Interviewer: What surface of the target does this binder cover?

Designer: The target is an HPP family protein from Shewanella, and the binder, a nanobody, lays its CDR3 loop across a stretch of target loop, one face of a helix and a small part of a strand. The patch mixes hydrophobic side chains, acidic ones and accessible backbone.

Interviewer: Here are the sequences, each numbered sequentially, without an antibody numbering scheme.

Target, possibly a single domain of the protein: MPDHTIQIHEIMTPDPICLHKDATVHDAHALMKQVKHLPIIDDDGRLVGVLSHKKIVSTVIHLLNSYGPGVLQRKEKFIHVHEVMESPITRNPYDPASEVIEYFLQNRLSCMPVVDDDMQVKGIVSASDFLTLCHELMLHITPKVDP

Starting nanobody: QVQLVESGGGSVQAGGSLRLSCAASGNVSSLNVMGWFRQAPGKEREGVAALNLDTGKTYYADSVKGRFTVSLDNAKNTVYLQMNSLKPEDTALYYCAARPKYIIAPALNPKAYLYWGQGTQVTVSA

Computed backbone of the complex, before any changes:
Amino acid sequence: MPDHTIQIHEIMTPDPICLHKDATVHDAHALMKQVKHLPIIDDDGRLVGVLSHKKIVSTVIHLLNSYGPGVLQRKEKFIHVHEVMESPITRNPYDPASEVIEYFLQNRLSCMPVVDDDMQVKGIVSASDFLTLCHELMLHITPKVDP
Amino acid sequence: QVQLVESGGGSVQAGGSLRLSCAASGNVSSLNVMGWFRQAPGKEREGVAALNLDTGKTYYADSVKGRFTVSLDNAKNTVYLQMNSLKPEDTALYYCAARPKYIIAPALNPKAYLYWGQGTQVTVSA
């Protein structure tokens, strides 16, 4: 066994791009060209939600069904992210990665914000971070070659 | 809406200096950070320097610390980049960019910037 377990801070994306809770759906949609998940924070920097690309898409579909395509972009500018954000399921930076992997496998989550005891965002962990970890581990596992 | 217009680019020999300007117009009160980014041919856009419009705090890439200075003229809504001791490696297209108050991210992360100028070329000859 190695001297330590792999902890979430070792694989997470540190210092992620976050949105203030009073940002609009339009603002979030523009940023989703660059990022897949957005932690949502309040005035004190505390995590209050998370917003995924999937949630933005479902919101857009709802607006289309309610108002039609002609007014969609305007309606996105009047809806704040705190109105559509999801409640976060969070992790501590020192949580074992194995426990977090198990949680992802058993649940329909795309990411988990990583926060300290004051709910300040330190990072974000996603399925792609685990694919990267898996790739690194597989490079250190050499199949036995039978003679 | 925010518009950014860069100026001051040009050609200079190694060791020389240039001063870039970026004038912001439109809803400038919605911004909290303005920054300078650069892109050399075949490379990704990278952060150079940034300034928090409310606190005056400055941020620099390690490659330019001590040589470049970012500053603000509040009266003109203009951010400057003073580039001293220029090297051939500083040759790039330089962009001004701005970030709204509702985005929280590292100051030199280009993915957090929504408003961009057209760029101004800086060429440093050996």
């Amino acid at each position: 066994m190695p001297d330590h377990t792999i902890q979430i801070h070792e694989i997470m994306t540190p210092d992620p791009i976050c949105l203030h809770k009073d940002a609009t759906v339009h603002d979030a949609h523009a940023l989703m060209k660059q990022v897949k998940h957005l932690p949502i924070i309040d005035d004190d920097g505390r995590l209050v939600g998370v917003l995924s690309h999937k949630k933005i898409v479902s919101t857009v579909i709802h607006l289309l069904n309610s108002y039609g395509p002609g007014v969609l972009q305007r309606k996105e500018k009047f809806i704040h992210v705190h109105e559509v954000m999801e409640s976060p399921i969070t992790r501590n930076p020192y949580d074992p990665a194995s426990e977090v992997i198990e949680y992802f496998l058993q649940n329909r989550l795309s990411c988990m914000p990583v926060v300290d005891d004051d709910m300040q965002v330190k990072g974000i962990v996603s399925a792609s971070d685990f694919l990267t970890l898996c790739h690194e581990l597989m490079l250190h596992i050499t199949p036995k070659v039978d003679p | 809406q925010v518009q950014l217009v860069e100026s001051g680019g040009g050609s200079v020999q190694a060791g020389g200096s240039l001063r870039l300007s970026c004038a912001a117009s439109g809803n400038v009160s919605s911004l909290n950070v303005m920054g300078w980014f650069r892109q050399a041919p075949g490379k990704e856009r990278e952060g150079v320097a940034a300034l928090n419009l409310d606190t005056g705090k400055t941020y620099y890439a390690d490659s330019v610390k001590g040589r470049f200075t970012v500053s603000l003229d509040n009266a003109k809504n203009t951010v400057y980049l003073q580039m001293n001791s220029l090297k051939p490696e500083d040759t790039a297209l330089y962009y001004c960019a701005a970030r709204p108050k509702y985005i929280i991210a590292p100051a030199l992360n280009p993915k957090a910037y929504l408003y961009w100028g057209q760029g101004t070329q800086v060429t440093v000859s050996a």

How do they meet, and what kind of evidence do we have?

Designer: The structures are computer models, and every effect on binding is predicted from them, not measured. The binder's Tyr102 and Ile104 form backbone hydrogen bonds with the target's His20 and Cys18, respectively. Its Ile103 and Leu114 rest against target Leu31, and its Ala105 and Ala112 against target Ile17. Binder Pro106 meets target Asp15, and binder Lys111 meets target Gln34. Each variant is made from, and compared with, the best design so far, which we call the template.

Interviewer: What happens with Y102N and I103M together in the binder's CDR3?

Designer: The pair is predicted to be severely damaging. In the template, Tyr102 lies against the target's Leu19, Ala23 and Asp27 and hydrogen bonds to that aspartate, while Ile103 covers target Leu31. Asparagine removes the aromatic ring, and methionine replaces a branched side chain with a flexible one. The variant cannot be placed reliably on the target, and the blame cannot be assigned to either substitution.

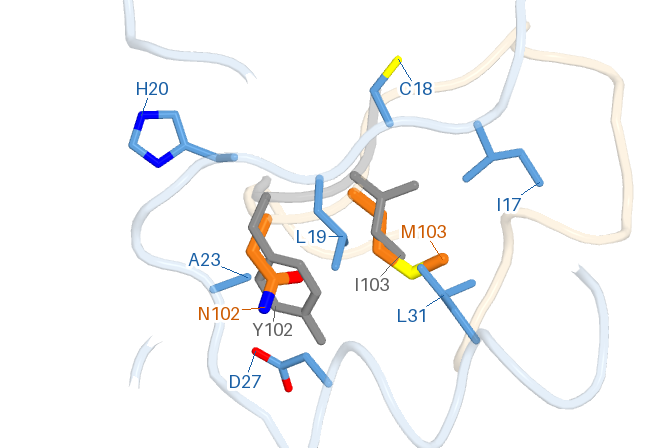
Y102N and I103M laid onto the template's pose near target Leu19, His20, Asp27 and Leu31, with old side chains gray, new ones orange and target residues blue. These views use one predicted model apiece and draw its polar contacts as dashes; the discussion ignores those that don't recur across predictions.

Interviewer: And L114K, further along that loop?

Designer: This is predicted to be damaging. Leu114 makes a hydrophobic contact with target Leu31, whereas the lysine only grazes target Asp27. The binder's Ile104 picks up target Leu19, but that does not compensate. A passing approach to an opposite charge is probably a poor exchange for nonpolar packing, and Leu114 stays.

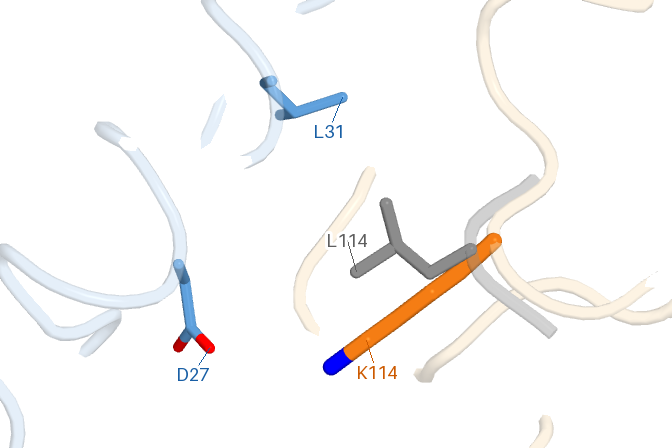
L114K with target Asp27 and Leu31.

Interviewer: How does K57T, in CDR2, fare?

Designer: It is predicted to be advantageous, and this variant becomes the template. Neither lysine nor threonine keeps a steady contact with the target, so the contacts do not explain the gain.

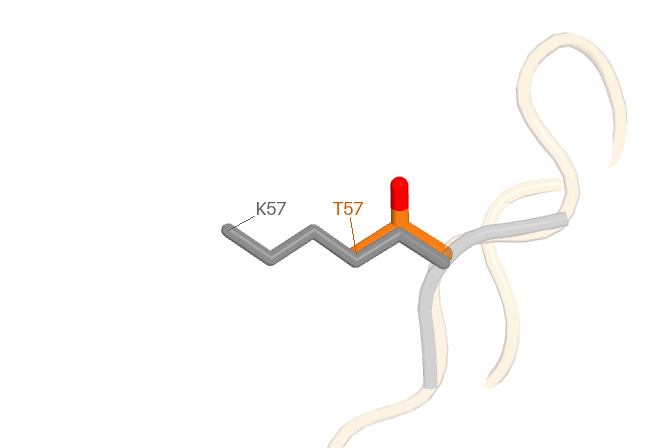
K57T, with no target residue near enough to be drawn.

Interviewer: What about I103L combined with I104M?

Designer: The predicted effect is strongly damaging. Besides its backbone bond to target Cys18, the template's Ile104 nestles against target Leu19, His20 and Ile41, while Ile103 meets target Leu31. The variant has no dependable binding geometry. Both replacements are hydrophobic but lack isoleucine's branch next to the backbone, which suggests that shape matters at one or both positions.

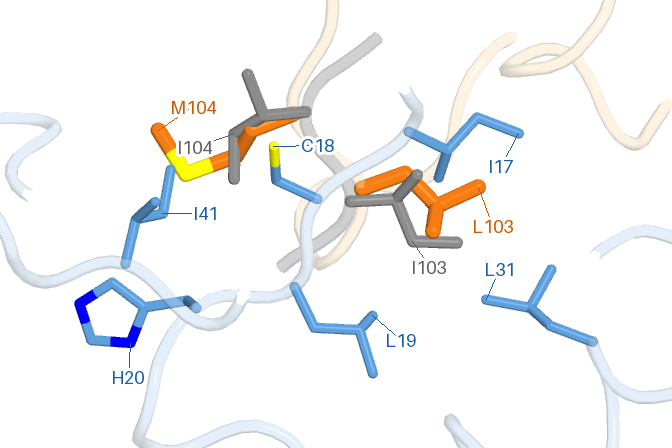
I103L and I104M among target Cys18, Leu19, His20, Leu31 and Ile41.

Interviewer: What does N32D do in CDR1?

Designer: The prediction is that it is advantageous, so Asp32 joins Thr57 in the template. It adds negative charge with little change in size, but neither residue has a persistent partner on the target, and the reason remains open.

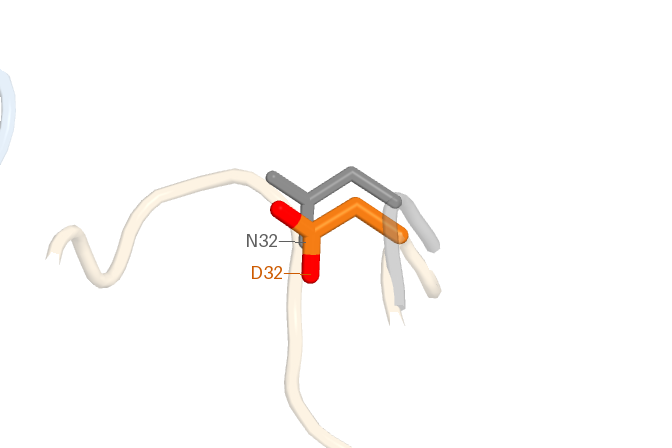
N32D, with no target residue within drawing range.

Interviewer: Back in CDR3, how do Y102M and A105F turn out?

Designer: Together they are predicted to be highly damaging. Methionine replaces the ring that lies along target Leu19, Ala23 and Asp27, and phenylalanine puts a large ring where only a methyl group meets target Ile17. No convincing pose emerges. Crowding at Ile17 is plausible, though this pair cannot establish it.

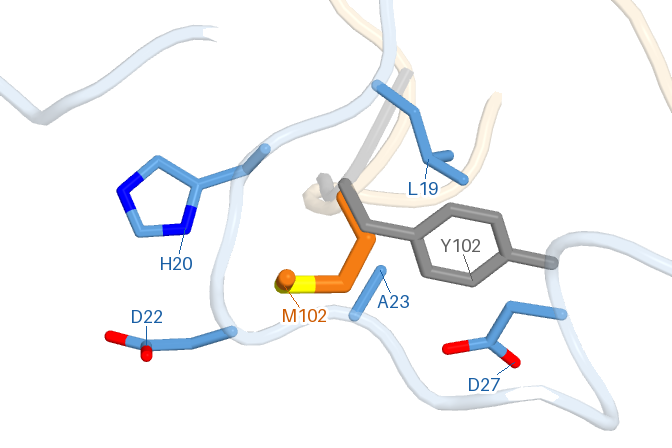
Y102M laid onto the template's pose, beside target Leu19, His20, Ala23 and Asp27.

Interviewer: And I104K by itself?

Designer: That substitution is predicted to be damaging. Lysine preserves the backbone hydrogen bond to target Cys18 and still reaches target Ile41, but it loses the isoleucine's packing against Cys18, Leu19 and His20. The backbone bond alone seems insufficient, with a branched hydrophobic side chain covering this stretch better than a slender, charged one.

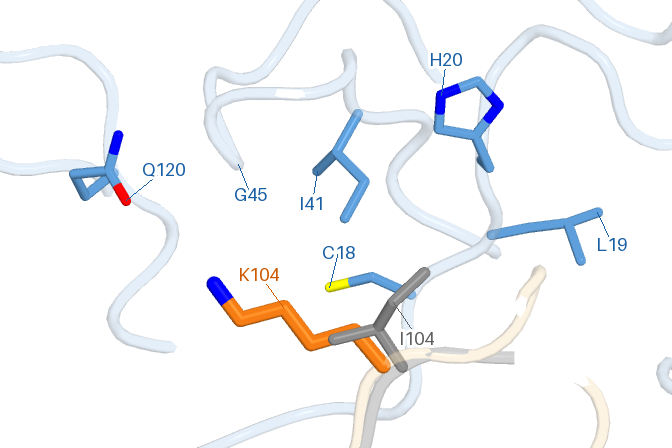
I104K with target Cys18, Leu19, His20 and Ile41.

Interviewer: What comes of N109Y?

Designer: It is predicted to be very damaging. The binder's Asn109 just brushes target Ile17, and the tyrosine holds no lasting contact. Losing so light a touch hardly explains so large an effect. Asparagine may help shape the binder's loop, but that is an inference.

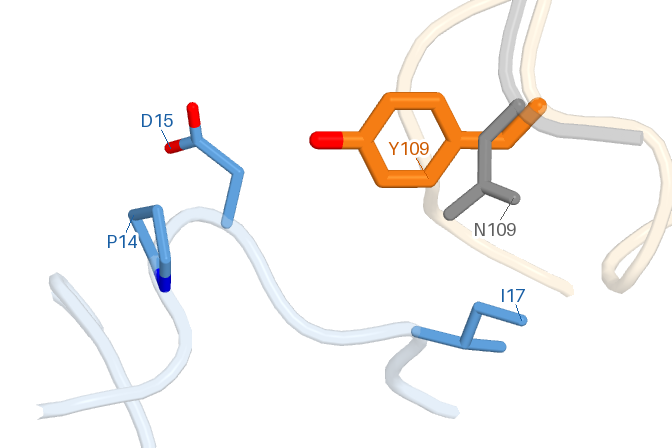
N109Y near target Pro14, Asp15 and Ile17.

Interviewer: How about I103N?

Designer: Here too the predicted result is severely damaging. Ile103 sits against target Leu31, and with asparagine the nanobody has no trustworthy placement. A polar amide is presumably a poor partner for leucine. This variant shows that a change at 103 is enough to unsettle the modelled interface.

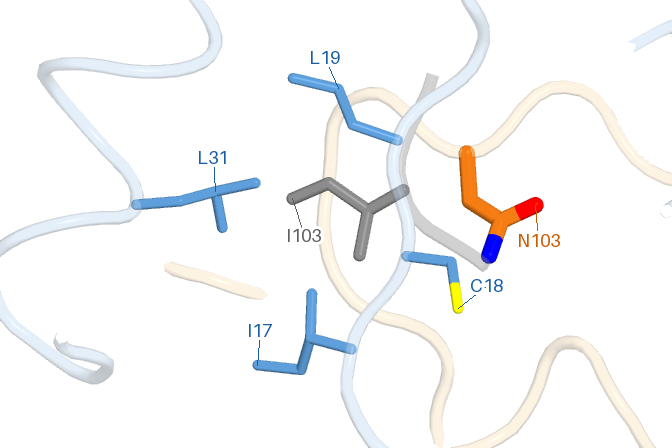
I103N with target Ile17, Cys18, Leu19 and Leu31.

Interviewer: What is the result of Y102V with P106L?

Designer: The combination is predicted to be advantageous, and both substitutions enter the template. Val102 keeps the backbone bond to target His20 and still touches Ala23 and Asp27, while giving up the tyrosine's contact with Leu19 and its hydrogen bond to Asp27. Leu106 lies against target Asp15, as proline does. Valine may suit an extended backbone, and leucine may relax a constraint imposed by proline, but neither can be credited separately.

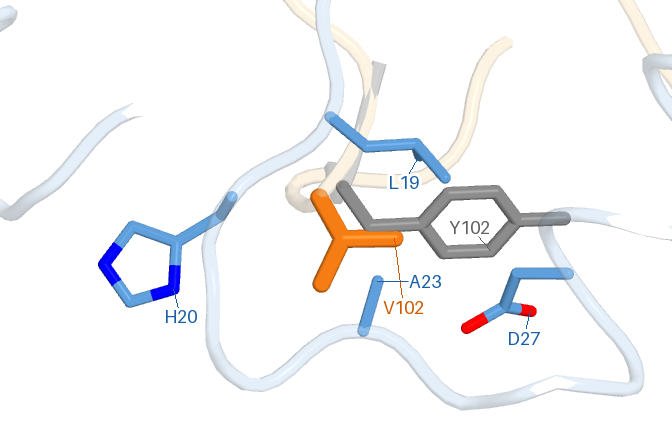
Y102V beside target Leu19, His20, Ala23 and Asp27.

Interviewer: On that template, what does I103F do?

Designer: Phenylalanine is predicted to be strongly damaging. Where isoleucine fits against target Leu31, the ring leaves the complex without a reliable arrangement. Hydrophobicity is evidently not enough, and the site probably needs isoleucine's size and branching.

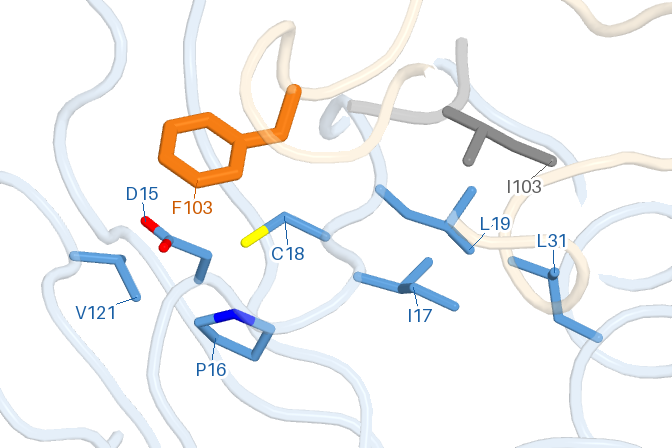
I103F laid onto the template's pose, near target Ile17, Cys18, Leu19 and Leu31.

Interviewer: And L106I together with L114T?

Designer: That variant is predicted to be damaging. Ile106 maintains the contact with target Asp15. Leu114, however, spans Ala30 and Leu31 on the target's helix in this template, and the shorter, more polar threonine scarcely reaches Leu31. Lost helix coverage is the likelier cause and agrees with L114K, although Ile106 may contribute.

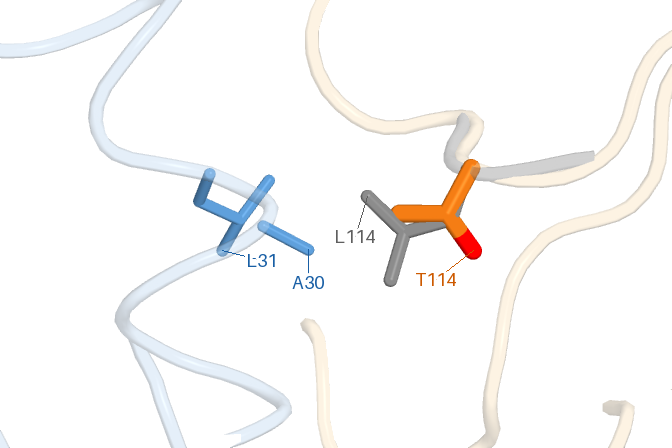
L114T with target Ala30 and Leu31.

Interviewer: What about L106V paired with A112M?

Designer: The prediction is heavily damaging. In the template, Leu106 meets target Asp15 and the small Ala112 tucks against target Ile17. With the first shortened and the second much longer, the binder's position becomes uncertain. Methionine may not fit, but the two effects are entangled.

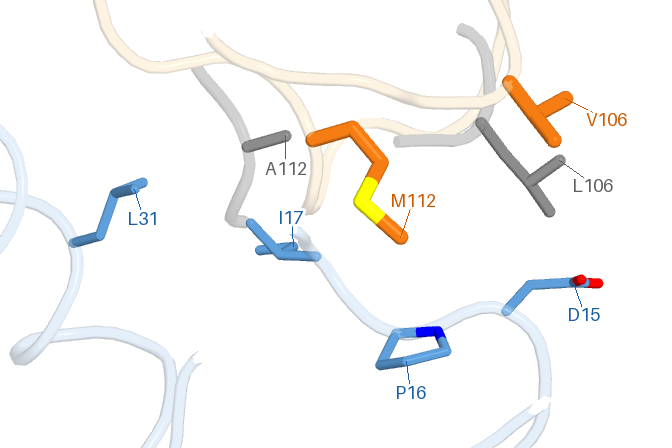
L106V and A112M near target Asp15, Pro16, Ile17 and Leu31.

Interviewer: How does A112V behave alone?

Designer: It is predicted to be severely damaging, and no credible pose remains. Valine is only modestly larger than the alanine facing target Ile17, so there appears to be very little spare room. That could also account for the variant containing Met112.

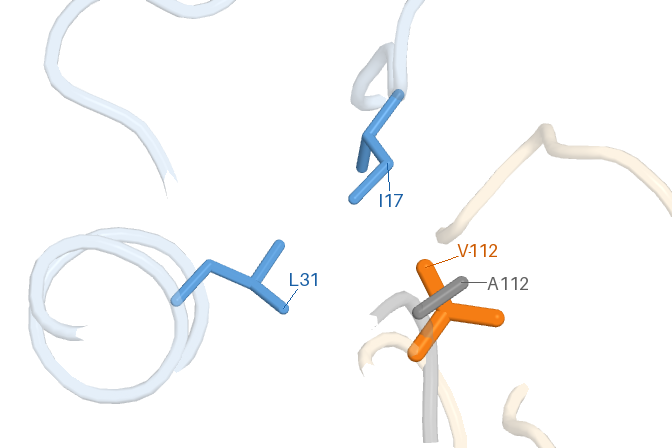
A112V with target Ile17 and Leu31.

Interviewer: What happens with L106Y?

Designer: Tyrosine is predicted to be tolerated, with essentially no change, so the template keeps leucine. The leucine's contact with target Asp15 disappears and nothing steady replaces it, which suggests that this contact contributes little.

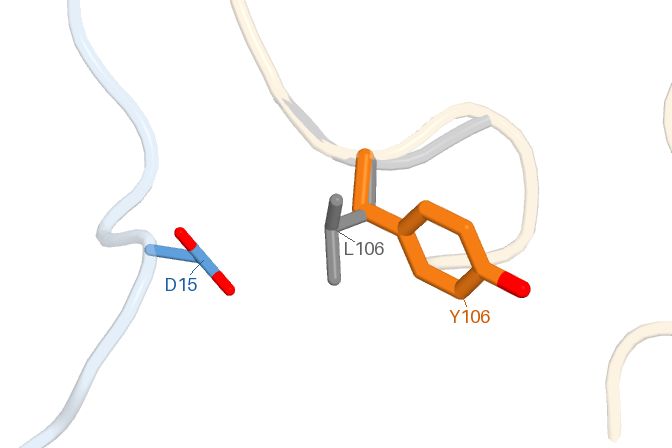
L106Y beside target Asp15.

Interviewer: And V102G?

Designer: This is also predicted to be tolerated, about level with the template, and Val102 stays. Glycine loses the packing against target Ala23 and Asp27 but retains the backbone bond to His20, while the binder's Ile103 gains a contact with target Leu19. Position 102 seems to work mainly through its backbone, so valine's shape is unlikely to be essential.

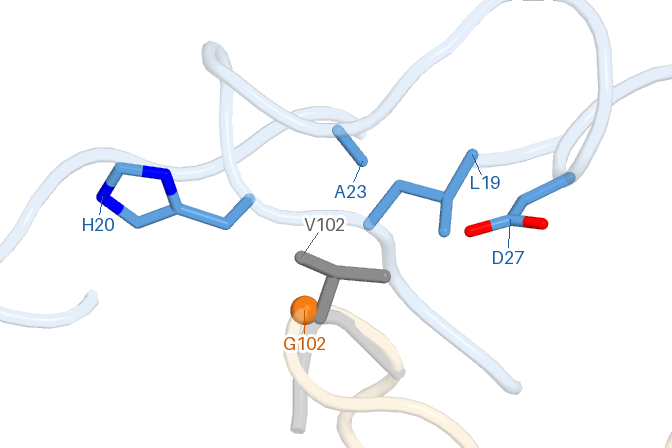
V102G with target Leu19, His20, Ala23 and Asp27.

Interviewer: What does N109Y do now that the template carries Val102 and Leu106?

Designer: It is again predicted to be damaging, though by a smaller margin. This time the tyrosine settles against target Ile17, which asparagine only skims. More contact does not make a better design here, consistent with asparagine having a role that the target contacts do not reveal.

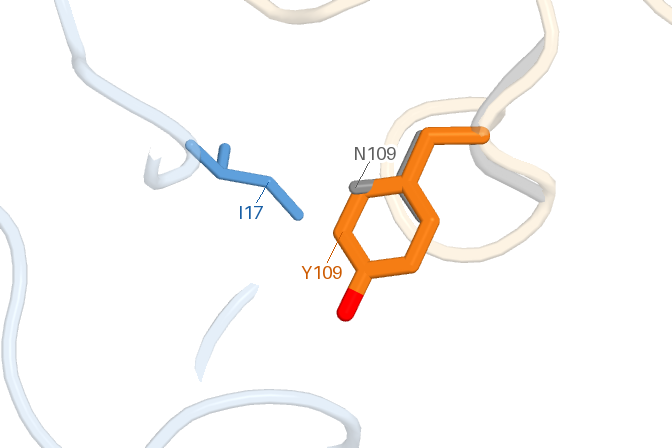
N109Y beside target Ile17.

Interviewer: How does I103Y fare?

Designer: It is predicted to be highly damaging. The isoleucine's fit against target Leu31 gives way to a complex that cannot be modelled with confidence. As with phenylalanine, an aromatic ring is probably too bulky or too flat for the site.

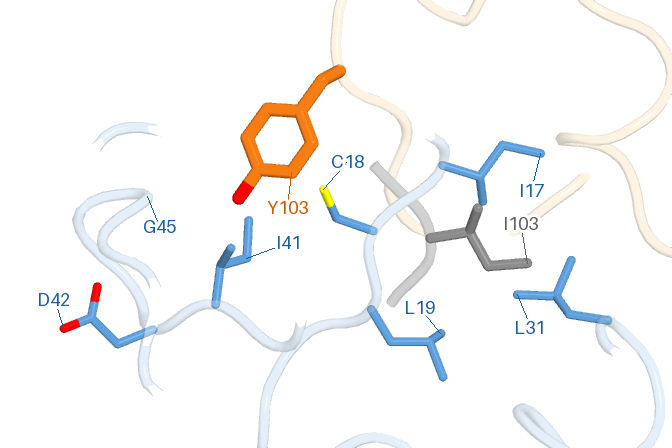
I103Y laid onto the template's pose, among target Ile17, Leu19, Leu31 and Ile41.

Interviewer: Which design comes out best overall?

Designer: The one carrying N32D, K57T, Y102V and P106L. It is predicted to be far better than the starting nanobody, and its interface is modelled with confidence.

Final nanobody: QVQLVESGGGSVQAGGSLRLSCAASGNVSSLDVMGWFRQAPGKEREGVAALNLDTGTTYYADSVKGRFTVSLDNAKNTVYLQMNSLKPEDTALYYCAARPKVIIALALNPKAYLYWGQGTQVTVSA

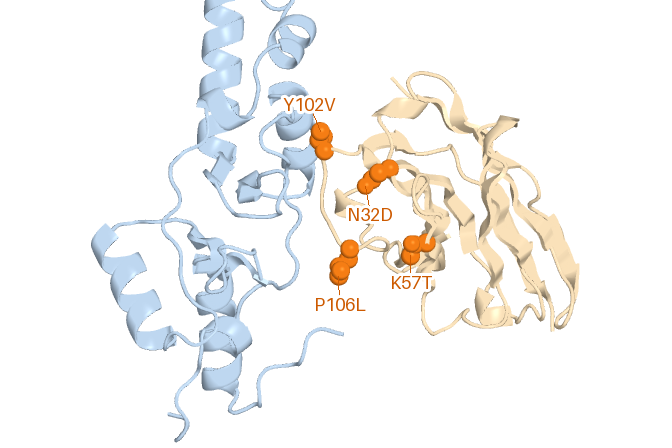
The whole final complex, with the target pale blue, the binder pale orange and the side chains that differ from the start as orange spheres.

Interviewer: So what does this target want from a binder?

Designer: The predictions favor a CDR3 whose backbone pairs with target His20 and Cys18 through positions 102 and 104, surrounded by closely fitted aliphatic side chains. That means Ile103 against target Leu31, Ile104 across target Cys18 to His20 and Ile41, and Leu114 on target Ala30 and Leu31. Facing target Ile17, they favor alanine at 112 and perhaps at 105, where the only evidence is a paired substitution.

Binder positions 102 and 106 are more forgiving, accepting valine or glycine at the first and leucine or tyrosine at the second. Asp32 and Thr57 are favored for reasons the contacts leave unexplained. The predictions argue against polar or aromatic replacements at 103, lysine at 104 or 114, extra bulk at 112 and tyrosine in place of Asn109.